A binder for this site had to solve a problem of mixed chemistry. The target, a lysozyme inhibitor LprI-like N-terminal domain-containing protein from Bacteroidia, presented a helical surface on which nonpolar side chains lay among charged ones. Covering the former meant also finding partners for the latter, or leaving them access to water.

Target sequence: MKKIRYITIFCLIHLSGNFAFGQSATEPQHETLETFREKLNYQYMNMPLEEKRFLIQYQTDTFRIESTYRRNSENCLNESGTTKCLEEKAEEYNTMVTKYYMMLNQMLDDEERVALKHSQRTWLSYKTGERDLLISINESDAAQNDDNLRREALIYLNITQSRLELLKEYILLQY

Starting minibinder sequence: NEKNKKQAAAALAPYAEFFTKEELDDLFNKALAKIKELLGDADELTPSGMEEFRMFVMEEASK

Here is the predicted structure of the unmutated complex.
Amino acid sequence: MKKIRYITIFCLIHLSGNFAFGQSATEPQHETLETFREKLNYQYMNMPLEEKRFLIQYQTDTFRIESTYRRNSENCLNESGTTKCLEEKAEEYNTMVTKYYMMLNQMLDDEERVALKHSQRTWLSYKTGERDLLISINESDAAQNDDNLRREALIYLNITQSRLELLKEYILLQY
Amino acid sequence: NEKNKKQAAAALAPYAEFFTKEELDDLFNKALAKIKELLGDADELTPSGMEEFRMFVMEEASK
């Protein structure tokens, strides 16, 4: 019972604090992916093997994205460069959303897959609708400016990261 | 035609690890056909057309 409560609290905190996680993890882990994975093996050493492998895979995937962004951000000069770096990061997270959606789809039975497909369709429509709203708001501005584009990229990134976290939690329910 | 192939390949790249080469080739051909259908005579998909295309790819990959 306490395990279930902690998992629920962790999910809620993780969903709301996802971006803080990336910042903290990248600072202590600036050396190598290999060192990071060794730490995860110790952290999860008492987990059942299947769940441990999944969490290491998930943490590895997000570590790679955040490491790439950290390195690239040194060259993201001015608002335009920052926007490009955020867009690239969001596309990497979008690829992860697809990967984890397909992983979950392979784990579910036929009835559950129908529900998952509906959920993914709804999320894709939501993401596109929010982008369309932001474009409309920015076009109402007398002049398109780089700060508006940067905010658009950040919102798009946040929406995509939140979906990835949710898919991770659904997969964890299968173990 | 080359533009459409590039676009279909880009849309399928995230799905590639989940399919055999034969399955991926089938999805690629379906994606190309869908792009052609949505474009009609236009040079570029509208934002709405792009959404419909992404939705189509997801649904085909989820079968």

All structures and binding outcomes described here were computed predictions, not measurements. At the start, the binder's first helix and following loop lay around target T98 and M102, while its third helix ran past target R121 and L124. Each candidate was made from, and compared with, the best design so far, called the reference.

## Candidate 1

Incorporating E to D at position 17, E to S at 51 and A to T at 61 was predicted to reduce affinity sharply. No reliable binding arrangement emerged. Binder E17 and A61 had only grazed the target, whereas E51 had hydrogen-bonded to target S125 and rested on T128, making its replacement a plausible but unproven cause.

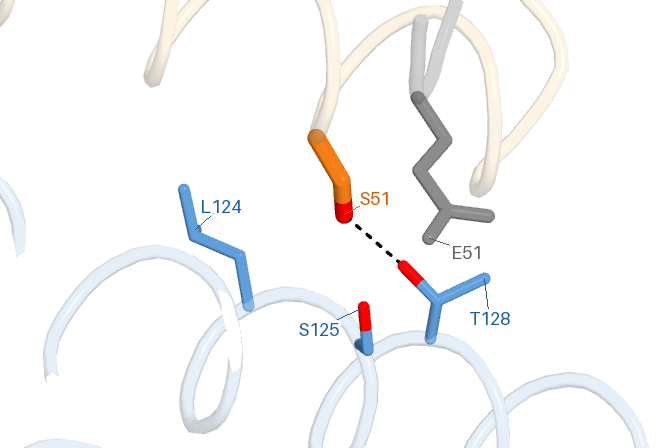
E to S at position 51 near target L124, S125 and T128, with the old side chain gray, the new one orange and target residues blue. These views use one predicted model apiece and draw its polar contacts as dashes; some don't hold up in repeat predictions, and the text doesn't count them.

## Candidate 2

With Y to F at position 15, F to M at 18 and E to Q at 59, predicted affinity came out far behind the reference. The complex could not be modelled with confidence. The mutations altered both rings lying against target M102 and removed the charge that paired with target R121; any of these could have mattered.

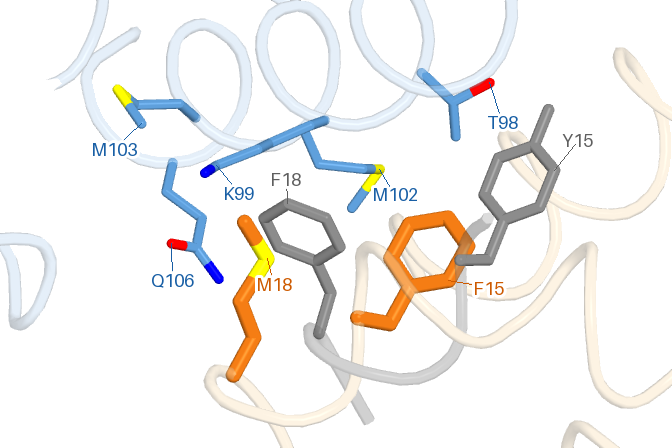
F to M at position 18 and Y to F at 15, with target T98, K99, M102, M103 and Q106.

## Candidate 3

R to Q at position 54 in the binder was expected to raise affinity, and this candidate became the reference. The arginine had made no lasting contact, and the glutamine merely brushed target L124, so contacts explained little. Removing a positive charge near target R131 may have eased repulsion.

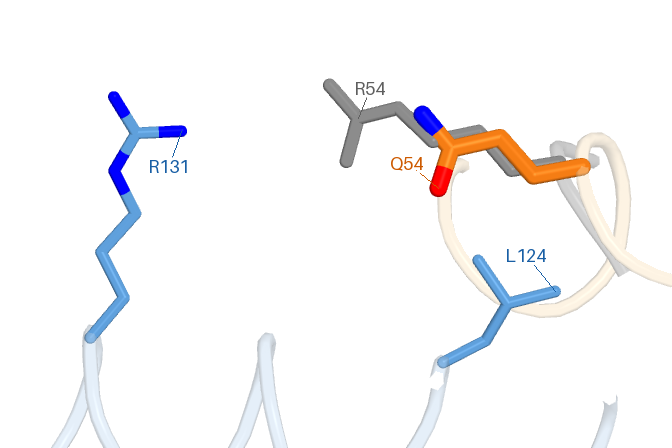
R to Q at position 54, with target L124 and R131.

## Candidate 4

Under Y to K at position 15 and F to Y at 18, predicted affinity fell steeply. The binder's placement became uncertain. Its Y15 had covered target T98 and M102, and its F18 had lain against target K99, M102, M103 and Q106. Adding a charge and a hydroxyl probably suited this methionine-rich patch poorly.

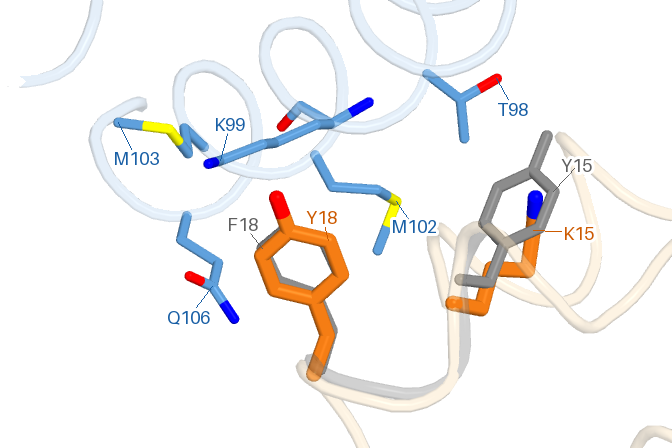
F to Y at position 18 and Y to K at 15, overlaid on the earlier pose with target T98, K99, M102 and M103.

## Candidate 5

The variant with F to Y at position 18 and M to H at 58 was predicted to bind far worse. It yielded no trustworthy complex. Binder M58 had nestled among target Y101, K117, Q120 and R121, whose ring and hydrocarbon stems might accept a polar imidazole less readily. The tyrosine was equally suspect.

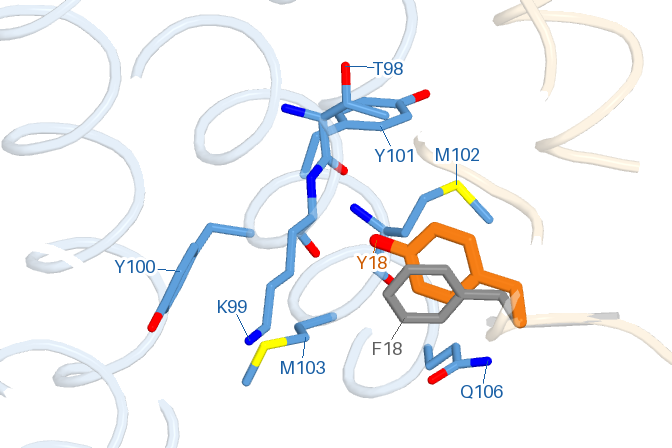
F to Y at position 18, overlaid on the earlier pose with target K99, M102, M103 and Q106.

## Candidate 6

Incorporating F to L at position 18, E to K at 51 and M to Q at 58 was predicted to weaken binding greatly. No dependable pose resulted. Together the mutations removed the ring beside target M102, reversed the charge near target T128 and put an amide against target Y101, so their effects were inseparable.

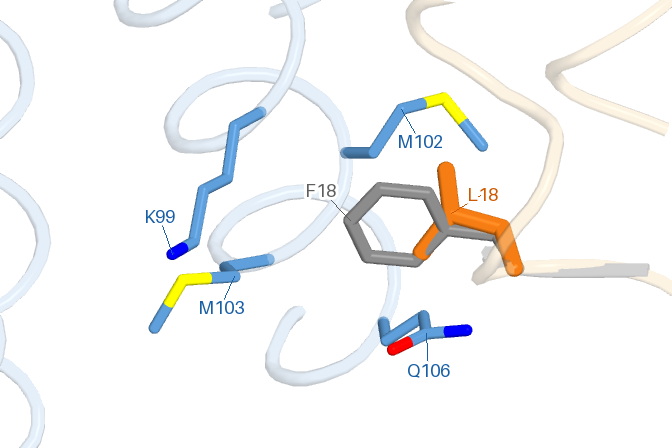
F to L at position 18, overlaid on the earlier pose with target K99, M102, M103 and Q106.

## Candidate 7

With P to Q at position 14, E to R at 51 and S to P at 62, computed affinity trailed the reference by a wide margin. The binding mode was unresolved. Binder P14 had rested on target T95 and T98. Proline at 62 removed the hydroxyl bonded to target Y101 and could have distorted the helix, while arginine brought positive charge to an already basic region.

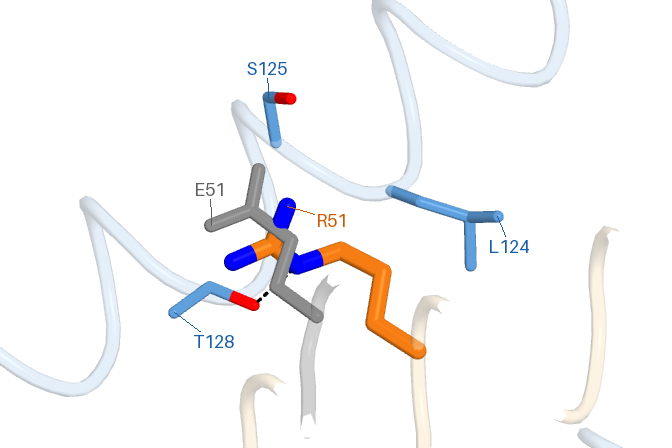
E to R at position 51, with target L124, S125 and T128.

## Candidate 8

F to L at position 19 and M to I at 55 were together expected to raise affinity, and both entered the reference. Binder L19 gave up the phenylalanine's contact with target M102, as did binder A61. Binder I55 kept target R121 and L124 but left S125, and binder M58 now reached target L124. A snugger fit around that leucine may have outweighed the losses.

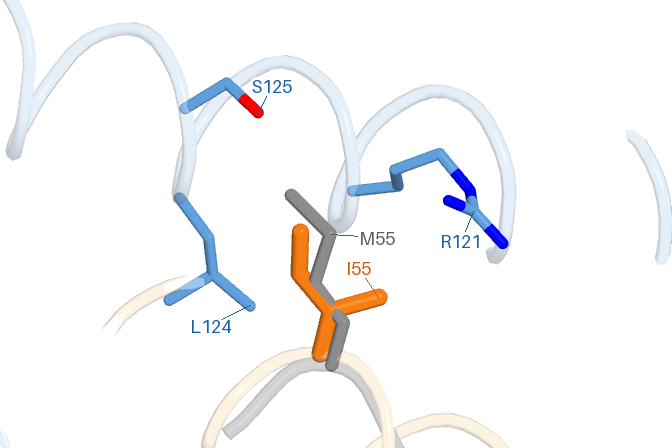
M to I at position 55, with target R121, L124 and S125.

## Candidate 9

Under P to L at position 14, E to L at 51 and I to D at 55, predicted affinity went down. The binder adopted a different pose. Its L14 traded target T95 for K99, and its L51 moved to target E87, A90, E91 and Y156. Binder D55 abandoned target R121 and L124 for salt bridges with K127 and R131, which apparently did not repay the lost packing.

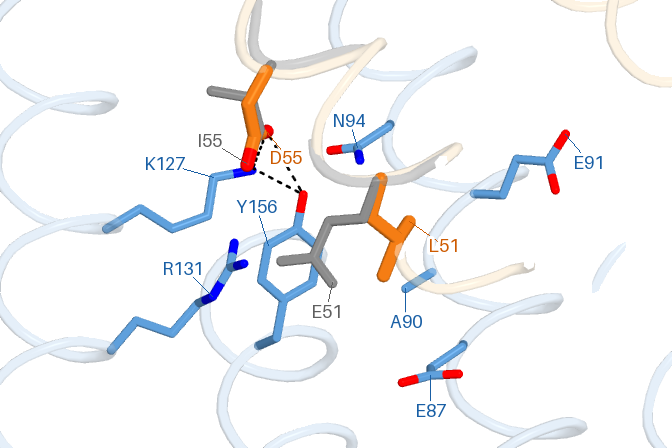
E to L at position 51 and I to D at 55 near target E87, K127, R131 and Y156, with the old binder overlaid on the new pose.

## Candidate 10

The variant with E to D at position 51, M to F at 58 and E to D at 59 was predicted to bind better, and it became the reference. Binder D51 exchanged a hydrogen bond to target S125 for salt bridges with K127 and R131. Binder F58 met the same residues as the methionine, perhaps filling the space more fully, and D59 kept the bridge to target R121.

Elsewhere, binder Q54 gained a hydrogen bond to target N94, while binder S62 lost touch with target Y101. No single mutation could be credited.

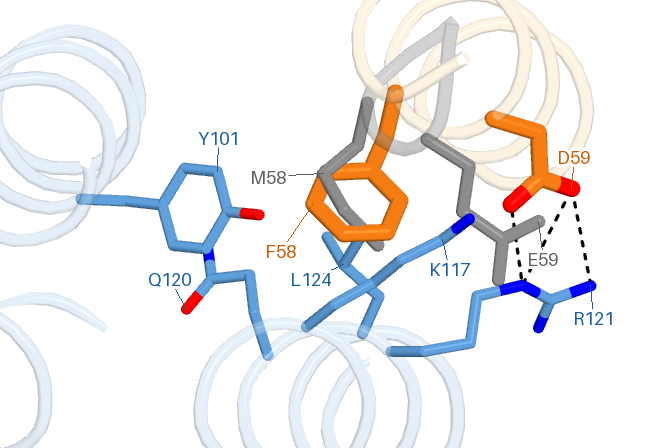
M to F at position 58 and E to D at 59, with target Y101, K117, Q120, R121 and L124.

## Candidate 11

Incorporating P to K at position 47, F to L at 53 and S to M at 62 was predicted to boost affinity, and all three were carried forward. Binder K47 retained the proline's packing against target R131 and I135 and added salt bridges to E87 and E152. Binder M62 extended from target K117 to Y101 and M102, and gained a backbone hydrogen bond with K117. Position 53 stayed clear of the target, so the longer reach at 47 and 62 seemed the likelier explanation.

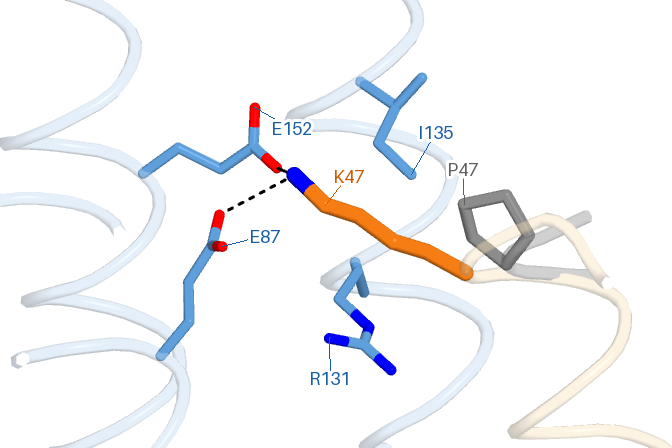
P to K at position 47, with target E87, R131, I135 and E152.

## Candidate 12

With P to V at position 14 and Q to Y at 54, predicted affinity came out far behind the reference. Valine preserved the contacts with target T95, T98 and K99. Tyrosine, however, replaced the glutamine's hydrogen bonds to target N94 and K127 with one to E91, and binder D51 lost its bridge to target K127. The bulky ring probably disrupted this polar network.

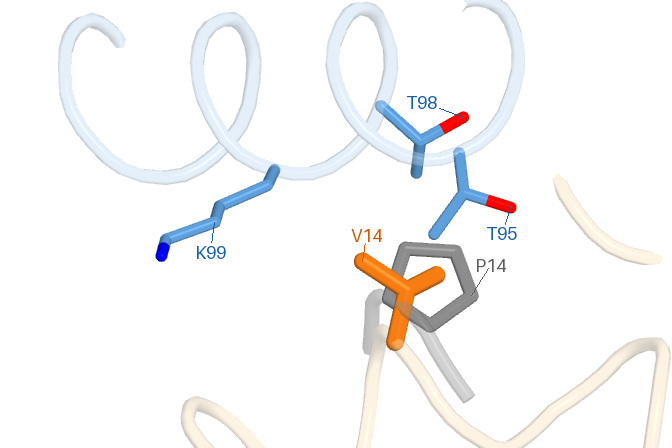
P to V at position 14, with target T95, T98 and K99.

## Candidate 13

P to F at position 14, F to A at 18 and D to I at 51 were expected to lower affinity drastically. No convincing complex formed. Alanine could hardly cover target M102 and M103, isoleucine could not pair with target K127 and R131, and the new ring may have crowded target T95 and T98.

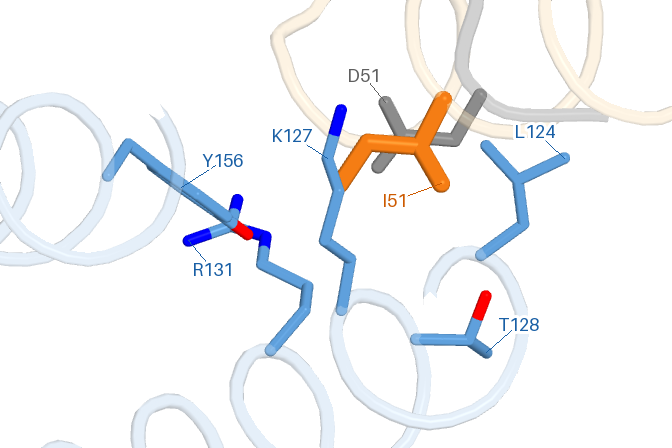
D to I at position 51, with target K127, T128 and R131.

## Candidate 14

Under N to D at position 4 and E to D at 44, predicted affinity held roughly steady. Neither position engaged the target before or after, and the reference was retained.

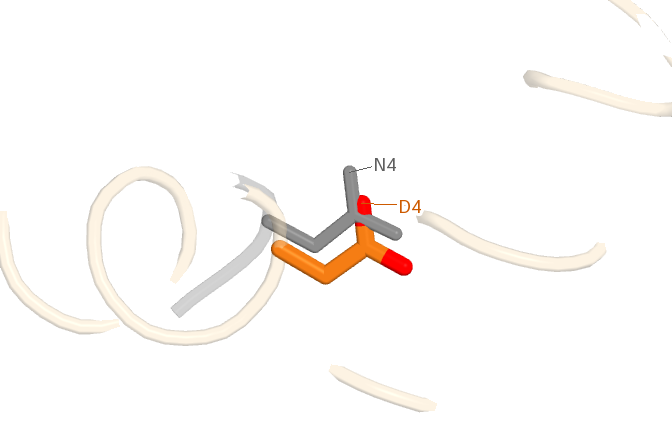
N to D at position 4, with no target residue near enough to be drawn.

## Candidate 15

The variant with L to I at position 19, S to H at 48 and F to T at 58 was predicted to bind worse. Binder I19 still only skimmed target M102, and H48 kept the hydrogen bond to target D132. Binder T58, however, reached only target L124, leaving Y101, K117, Q120 and R121, and M62 lost its backbone hydrogen bond. Threonine was probably too small for this space.

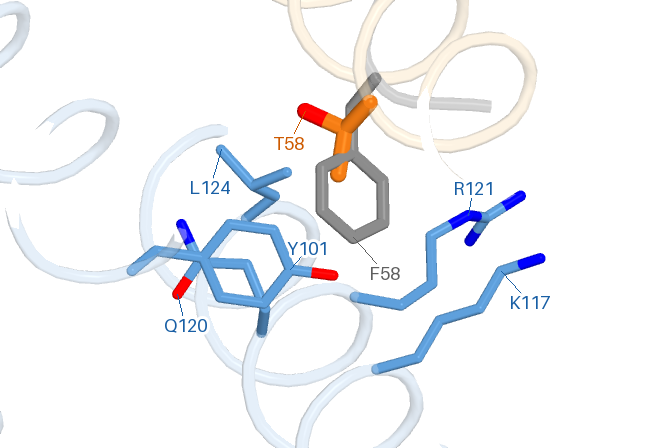
F to T at position 58, with target Y101, K117, Q120, R121 and L124.

## Candidate 16

Incorporating S to N at position 48, D to H at 51 and I to L at 55 was predicted to reduce affinity severely. Binder L55 kept the isoleucine's partners, but N48 lost target D132, and H51 gave up the salt bridges for a hydrogen bond to target S125. The pose shifted, lifting binder P14 off the target, perhaps because those polar anchors had gone.

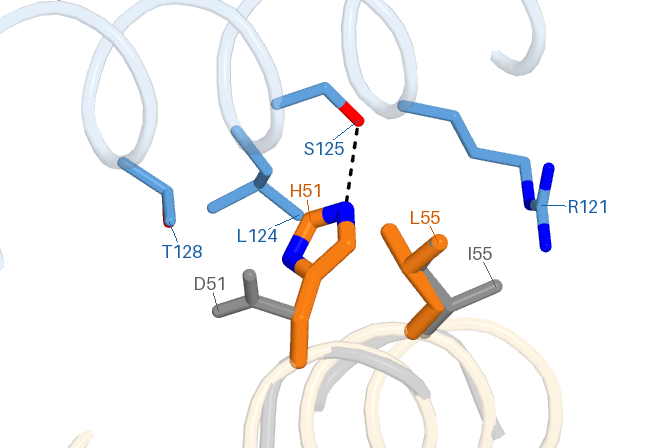
D to H at position 51 and I to L at 55 near target R121, L124, S125 and T128, with the old binder overlaid on the new pose.

## Candidate 17

With F to I at position 18 alone, computed affinity fell far short of the reference. Isoleucine held target M102 but no longer reached K99, M103 or Q106. Even distant binder D51 lost its bridge to target K127. Hydrophobicity alone appeared insufficient: the broad, flat ring seemed to help seat the whole binder.

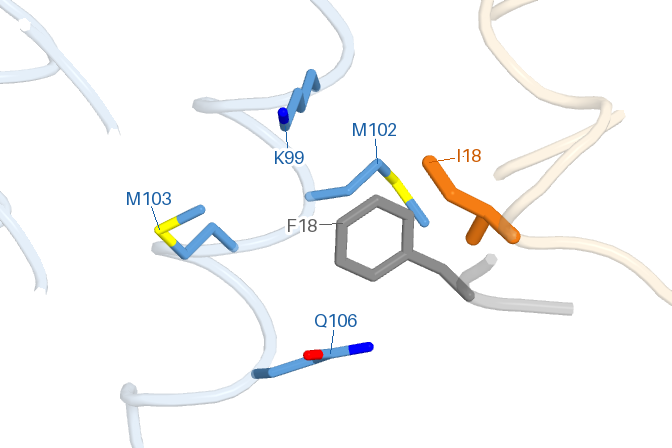
F to I at position 18, with target K99, M102, M103 and Q106.

## What the target asked of a binder

The best design was candidate 11, with a confidently modelled interface and far stronger predicted binding than the start.

Final sequence: NEKNKKQAAAALAPYAEFLTKEELDDLFNKALAKIKELLGDADELTKSGMDELQIFVFDEAMK

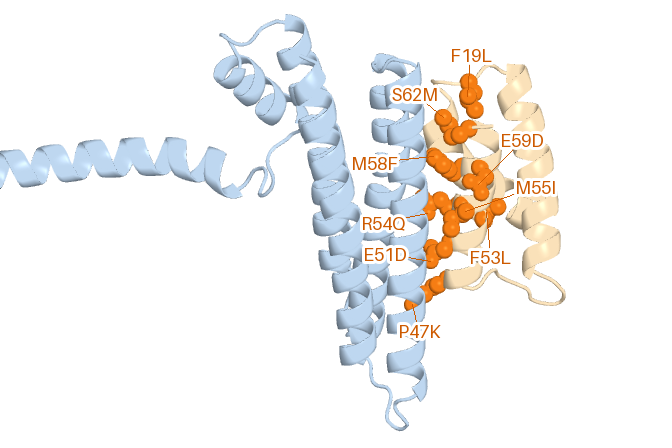
The final complex, with the target pale blue, the binder pale orange and side chains differing from the start shown as orange spheres.

The predictions favored phenylalanine at binder position 18, flanked by P14 and Y15, over the target's M102 patch. On the third helix they favored nonpolar I55, F58 and M62 along the stretch from target L124 to Y101. Around this packing they favored matched polar groups: binder K47 for target E87 and E152, D51 for K127 and R131, D59 for R121, Q54 for N94 and K127, and S48 for D132.

Only the mutations to glutamine at 54 and isoleucine at 18 were tested alone, so the other preferences remained inferences. On that basis, the predictions argued against replacing the binder's ring at 18, removing the acid at 51, placing arginine or tyrosine at 54, putting a charge at 55, or using a small or polar side chain at 58.